# Editing a nanobody against a group 1 truncated hemoglobin

The target, a group 1 truncated hemoglobin from Gammaproteobacteria: MRFLPLALAQAALLSLIACAQQPAQDASLYQDLGEQPGITRIVEGMLLNIAGDRRVVRHFEDIDIVRLRDKLVEQICVEAGGPCIYTGDSMEESHKGQQLTPSDFNALVENLQDAMDQQGIAVTAQNRLLARLAPMREQVIDR

The starting nanobody: EVQLVESGGGLVQAGGSLRLSCVASGIIDDEHMLAWYRQPPGNERDWVATIFGELIREADSVKGRFTVSRDNAKNTLYLQMNSLEPEDTATYYCWDFNSNIWGQGTLVTVSS

Co-folded model of the target and the binder:
């Protein structure tokens, strides 16, 4: 009766558990944005810039500004590698029925960039953040 | 429901100053995004200035001349207008983004 020893299978499973360590999350962008206080100032600055932008301000006339600020701070913190958890709706659900155009999205990105400039954020950090946010474009346009 | 009432408008000579007030019937504080807009005679409303948290933004046309501020104890938004010019003539409105409420407006006339 030929039966393979079960001990080899158990040793392999234990080896996989021992190798499951993950590297520390890279928080360098989070630090370069000024951590939680800096990200809050960026988001509040973006919303202030939107208030003066005729292209997009109407999309913000009937929303909970405080909730929007708080969710944007969480999202940027998470994308920057900070110690945050995003607790809002999906990006698709958050923009459902708003009918944002590509030009509206570009205006919102400009307002965010201006807010980062106004806070003295290095261009390299701005570009790193925008690159991490770029995949969300398709989740918000024409919803 | 919040209501907003603007006051402090009037006739002033060019180079003069006025202080506009916007009194809220409810609480306005650091968690409110509040703005001043103006509507020149025969024109669309233009943005003037916004305050949210500790941050302020002013339109380029008024930067250095106008200052927005908030007194949380009085539920009042202010617009200090200095070095007034005839092109500053407009009806001035306050707006609370949180409630989407406008005031009734206060007229400012700047004579040369």
């Amino acid at each position: 009766m030929r039966f393979l020893p079960l001990a080899l299978a158990q040793a392999a499973l234990l080896s996989l558990i021992a190798c499951a360590q993950q590297p520390a999350q890279d928080a360098s962008l989070y630090q370069d944005l000024g951590e939680q206080p800096g990200i809050t100032r960026i988001v509040e600055g973006m919303l202030l810039n939107i208030a003066g932008d005729r292209r997009v301000v109407r999309h913000f006339e009937d929303i909970d500004i405080v909730r929007l600020r708080d969710k944007l701070v969480e999202q940027i913190c998470v994308e920057a590698g900070g110690p945050c958890i995003y607790t809002g709706d999906s990006m698709e659900e958050s923009h459902k029925g708003q009918q944002l155009t590509p030009s509206d999205f570009n205006a919102l990105v400009e307002n965010l960039q201006d807010a980062m400039d106004q806070q003295g954020i290095a261009v390299t950090a701005q570009n790193r953040l925008l690159a991490r946010l770029a995949p969300m474009r398709e989740q918000v346009i024409d919803r | 429901e919040v209501q907003l009432v603007e006051s402090g408008g009037g006739l002033v000579q060019a180079g003069g100053s006025l202080r506009l007030s916007c009194v809220a019937s409810g609480i306005i504080d650091d968690e409110h995004m509040l703005a001043w807009y103006r509507q020149p005679p025969g024109n669309e409303r233009d943005w003037v200035a916004t305050i949210f948290g500790e941050l302020i933004r002013e339109a380029d046309s008024v930067k250095g001349r106008f200052t927005v501020s908030r007194d949380n104890a009085k539920n009042t938004l202010y617009l200090q207008m200095n070095s007034l010019e005839p092109e500053d003539t407009a009806t001035y409105y306050c707006w609370d983004f949180n409630s989407n409420i406008w005031g009734q407006g206060t007229l400012v006339t700047v004579s040369s």

The site is mostly helical. It combines the target's nonpolar L47, L48, A51, V57 and I65 with its charged E44, E61 and R69, and includes a loop at D62 and I63. The nanobody meets it with all three CDR loops and some framework residues. Numbering runs sequentially along each chain.

All structures and binding effects here are computed, not measured. Each mutant is made from and compared with the current lead, initially the starting nanobody.

## CDR2 and the face around target L48

### What does F52Y do?

Prediction: The mutant underperforms in silico. The binder's F52 rests against target E44, L47, L48 and R69. Tyrosine trades R69 for I65, and binder L55 loses touch with target R41. The added hydroxyl may fit poorly on this partly greasy surface.

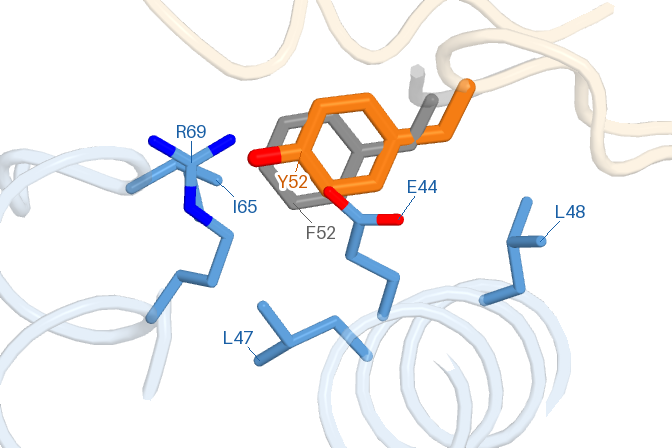
F52Y near target E44, L47, L48, I65 and R69, with the old side chain gray, the new one orange and target residues blue. Only one of the repeated predictions is pictured each time, with dashes for its possible hydrogen bonds; the text goes by what most predictions agree on, which may be fewer bonds.

### How does L55H+R57F+W95H fare?

Prediction: It is far less likely to bind, by the model. Originally, binder L55 and R57 lie against target L48, R57 hydrogen-bonds to target N49 and Q118, and binder W95 leans on target E61. Phenylalanine cannot make arginine's side-chain hydrogen bonds, but the mutant yields no reliable bound structure, so the cause remains open.

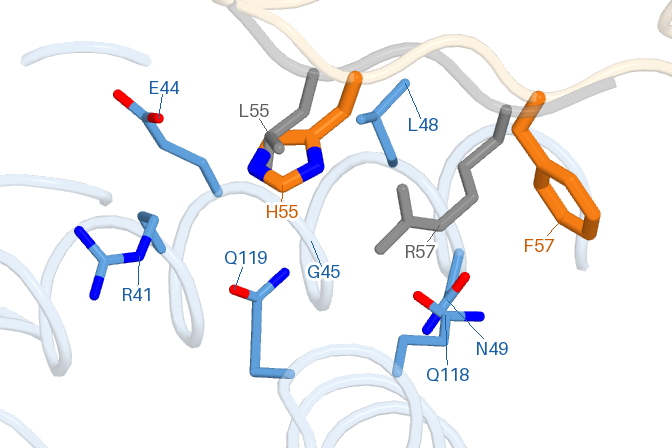
L55H and R57F with target R41, E44, L48, N49 and Q118.

## CDR3, CDR2 and the target loop

### What happens with N100Y?

Prediction: The modelled interaction gets much weaker. Binder N100 hydrogen-bonds to the backbone of target E61. Tyrosine instead bonds to the backbone of target I63 and D64 and lies along E61, D62 and I63. This broader contact does not explain the decline.

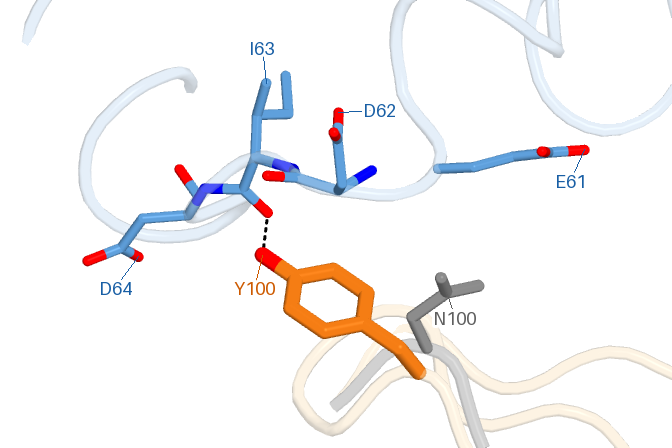
N100Y beside target E61, D62, I63 and D64.

### What is the effect of T50Y+R57Q+N100R?

Prediction: The predicted effect is strongly negative. Binder Y50 adds a hydrogen bond to the backbone of target A51, and R100 swaps the E61 backbone bond for a salt bridge with target D62. Binder Q57 keeps target N49 but gives up L48 and Q118. Framework bonds to target A51 and R54 also disappear, suggesting a shifted fit that no single edit can be blamed for.

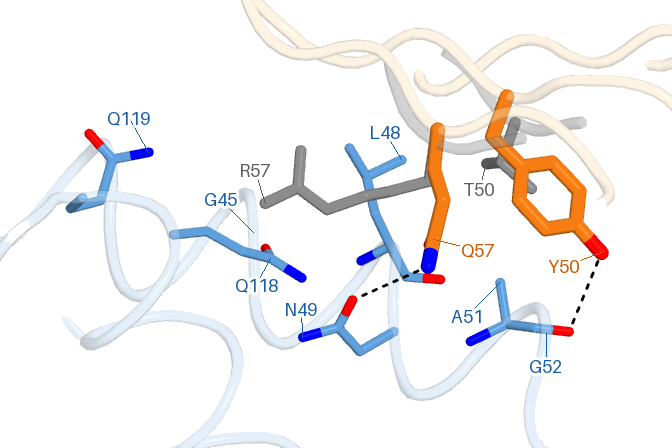
R57Q and T50Y near target L48, N49, A51, G52 and Q118.

### And F52W+G53D+F97N?

Prediction: This mutant underperforms badly in silico. Binder W52 keeps the phenylalanine's partners and adds target I65, but D53 puts a negative charge beside target E44. Binder N97 touches target I65, leaving the A51 and V57 patch that F97 covered. Repulsion and lost nonpolar packing are both plausible costs.

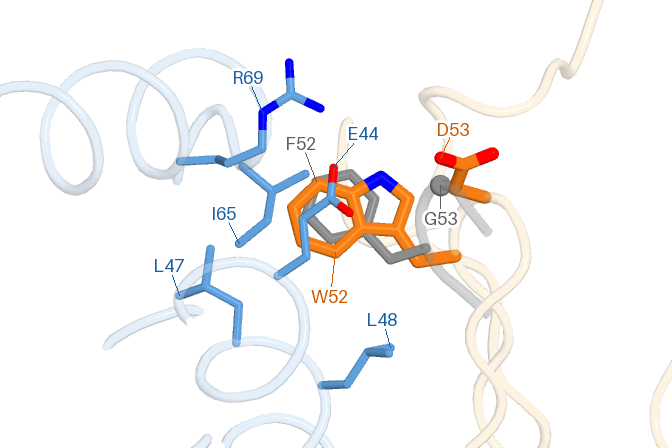
F52W and G53D with target E44, L47, L48, I65 and R69.

## The margins of CDR2 and CDR3

### Does I51A matter?

Prediction: The modelled interaction gets weaker. Either side chain at binder position 51 only grazes target L48, so the contacts offer no explanation. Isoleucine may help support CDR2 from within.

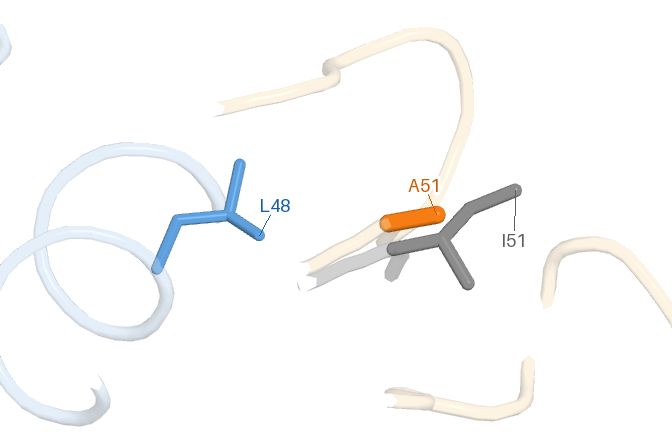
I51A next to target L48.

### What comes of E54Q+I56D+N98R?

Prediction: The mutant is less likely to bind, by the model. Binder Q54 comes just within reach of target E44, D56 skims L48 as isoleucine did, and R98 brushes I63 through V66. Such faint contacts do not reveal which edit is costly.

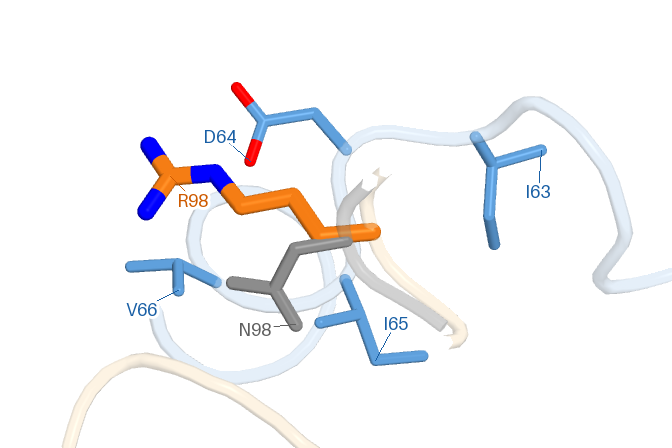
N98R alongside target I63, D64, I65 and V66.

### What about N100K?

Prediction: It outperforms the current lead in silico and takes its place. Where asparagine bonded only to the backbone of target E61, lysine bonds to that of F60, E61 and I63 and lies against E61 and D62. Its flexible chain and charged tip probably suit the loop's carbonyl oxygens better than tyrosine's rigid ring does. The gain comes even though binder R45 and W95 lose their contacts with target R54 and E61, respectively.

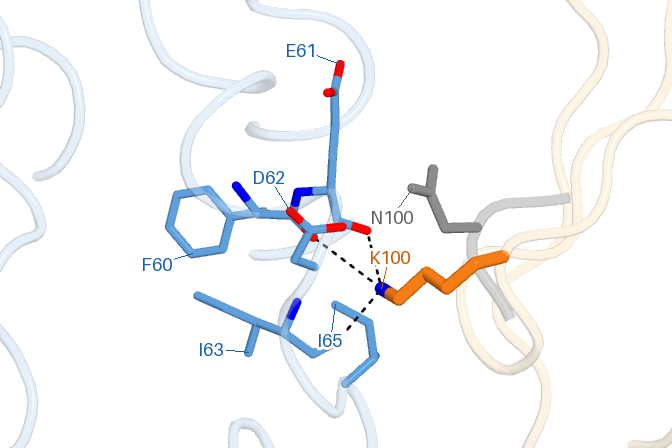
N100K with target F60, E61, D62, I63 and I65.

## CDR2, CDR1 and the helices around target E44

### How does L55G turn out?

Prediction: The predicted effect is positive, and G55 joins K100 in the current lead. Leucine pressed against target R41, E44 and L48, whereas glycine hardly reaches L48. Contacts alone do not explain the gain; glycine may relieve crowding or let the CDR2 turn relax.

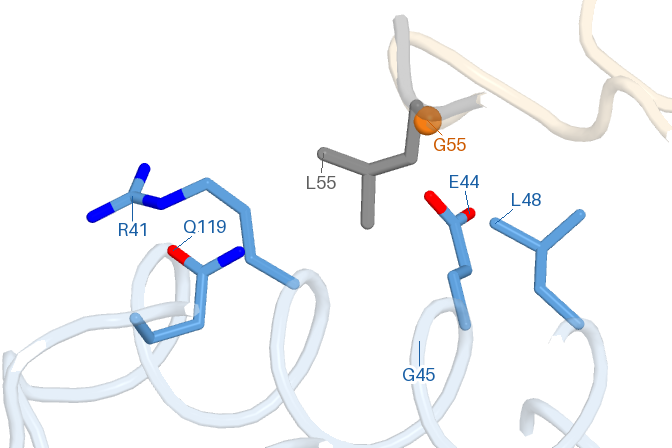
L55G near target R41, E44, G45, L48 and Q119.

### What does E31D+G53S+S99R bring?

Prediction: The modelled interaction gets stronger, and all three edits are carried forward. Binder D31 preserves the salt bridge to target R69 and adds contact with V66. Binder S53 nestles against target E44 and hydrogen-bonds to it, where glycine made only glancing contact. Position 99 has no lasting target partner before or after. The new contacts could account for the gain, but no edit is tested alone.

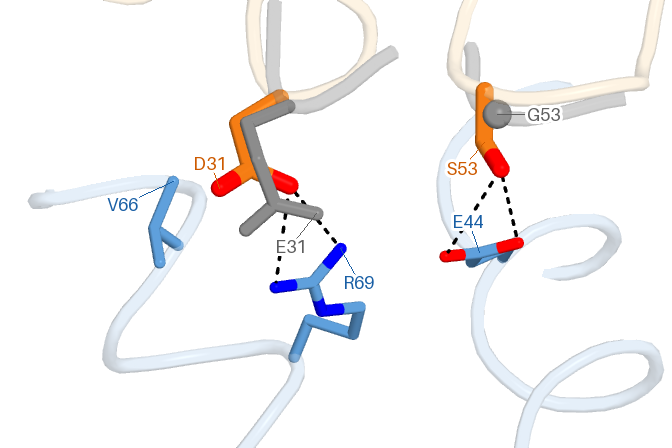
E31D and G53S with target E44, V66 and R69.

### Where does S53T leave the design?

Prediction: The predicted effect is about neutral, and serine stays. Threonine's hydroxyl maintains the hydrogen bond to target E44, and the extra methyl seems tolerated. Binder F97 picks up target F60 without evident benefit.

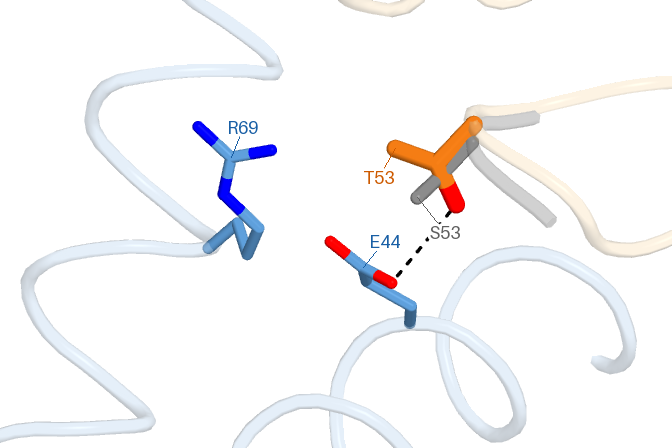
S53T beside target E44 and R69.

### How does G55N compare?

Prediction: The mutant underperforms in silico. Asparagine brushes target E44, L48 and Q119 without gaining a firm contact. As with leucine, a side chain here may hinder the turn or crowd the helix.

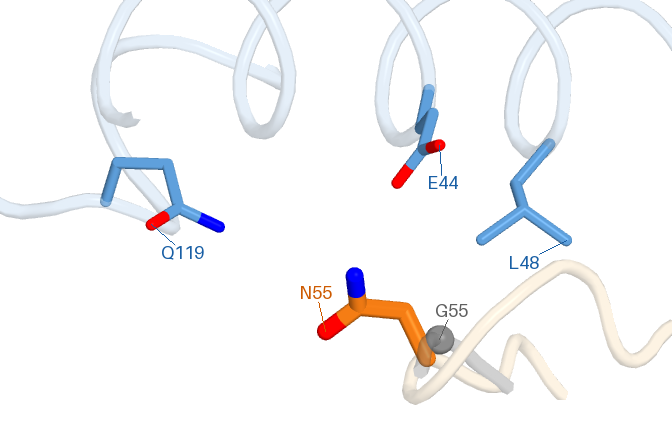
G55N near target E44, L48 and Q119.

## CDR2 and CDR3 across the site

### What follows from S53H+N98M+K100A?

Prediction: It is much less likely to bind, by the model. Binder H53 exchanges the hydrogen bond to target E44 for one to R69, while M98 remains peripheral. Alanine cannot reach the backbone of target F60 and I63, as lysine does in the current lead. That loss is a likely contributor, though the edits are not separated.

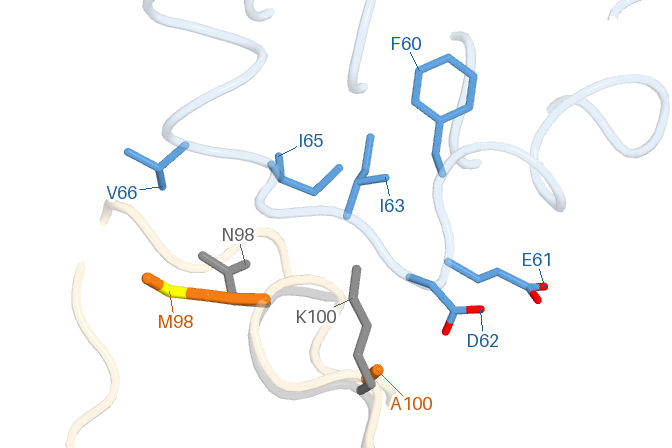
K100A and N98M with target F60, E61, D62, I63, I65 and V66.

### What does T50D+I51F+G55Q change?

Prediction: The predicted effect is negative. Binder D50 loses threonine's contact with target A51 and sets a charge against nonpolar L48, which F51 scarcely meets. Binder Q55 gains hydrogen bonds to target Q119 and the R41 backbone. Burying the acid, altering the loop's interior or giving up glycine could each outweigh those bonds.

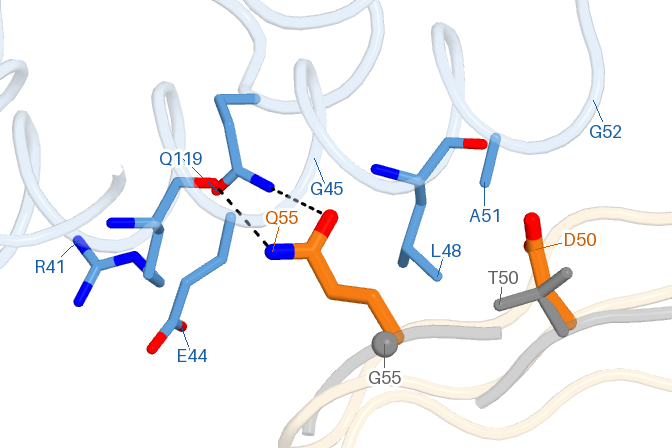
G55Q and T50D near target R41, E44, L48, A51 and Q119.

### How does F97L+N98L+K100R perform?

Prediction: The modelled interaction becomes far weaker. Binder L97 leaves target A51 and V57 for I65, which binder F52 stops touching, and L98 stays at the margin. Binder R100 retains lysine's charge but not its backbone hydrogen bonds. Shape may matter as well as charge here, although the joint edits leave this uncertain.

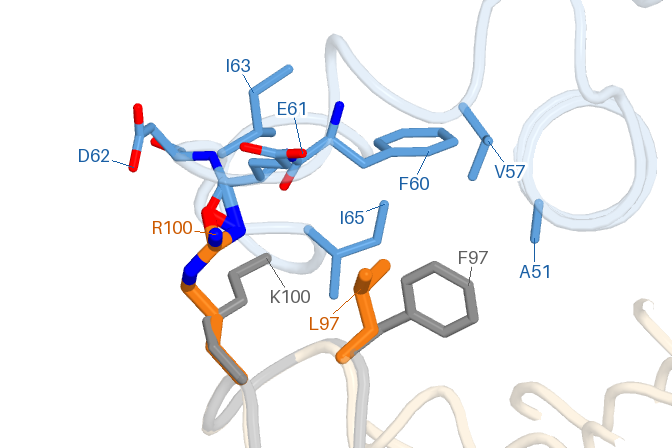
K100R and F97L with target A51, V57, F60, D62, I63 and I65.

## The whole interface

The best design is E31D+G53S+L55G+S99R+N100K. It far outperforms the starting nanobody in silico, and its interface is predicted with confidence.

Its sequence: EVQLVESGGGLVQAGGSLRLSCVASGIIDDDHMLAWYRQPPGNERDWVATIFSEGIREADSVKGRFTVSRDNAKNTLYLQMNSLEPEDTATYYCWDFNRKIWGQGTLVTVSS

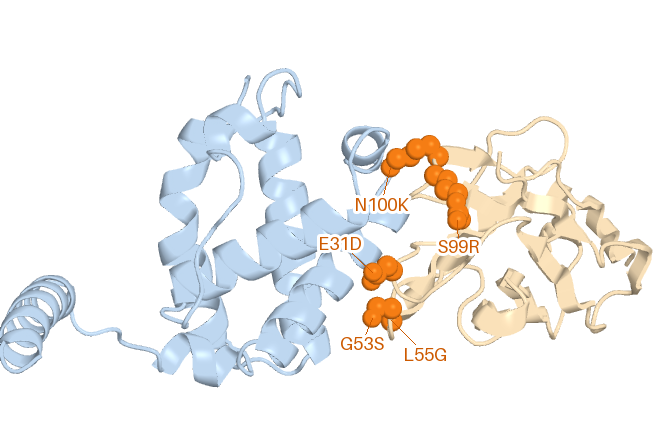
The final complex, with the target pale blue, the binder pale orange and side chains that differ from the start as orange spheres.

The predictions favor a nonpolar center. Binder M33 and F52 cover target L47 and I65, binder T50 and F52 meet L48, binder F97 covers A51 and V57, and framework W47 rests on target G52.

Around it, they favor well-placed polar groups: an acid at binder 31 for target R69, serine or threonine at 53 for target E44, arginine at 57 for target N49 and Q118, and lysine at 100 for the backbone of target F60 and I63. Glycine at binder 55 and isoleucine at 51 are preferred despite minimal contact.

They argue against tyrosine at binder 52 or 100. With less certainty, since these edits come in combinations, they also disfavor acids near target E44 or L48 and replacing binder R57 or F97. Extra contacts alone are no promise of stronger predicted binding.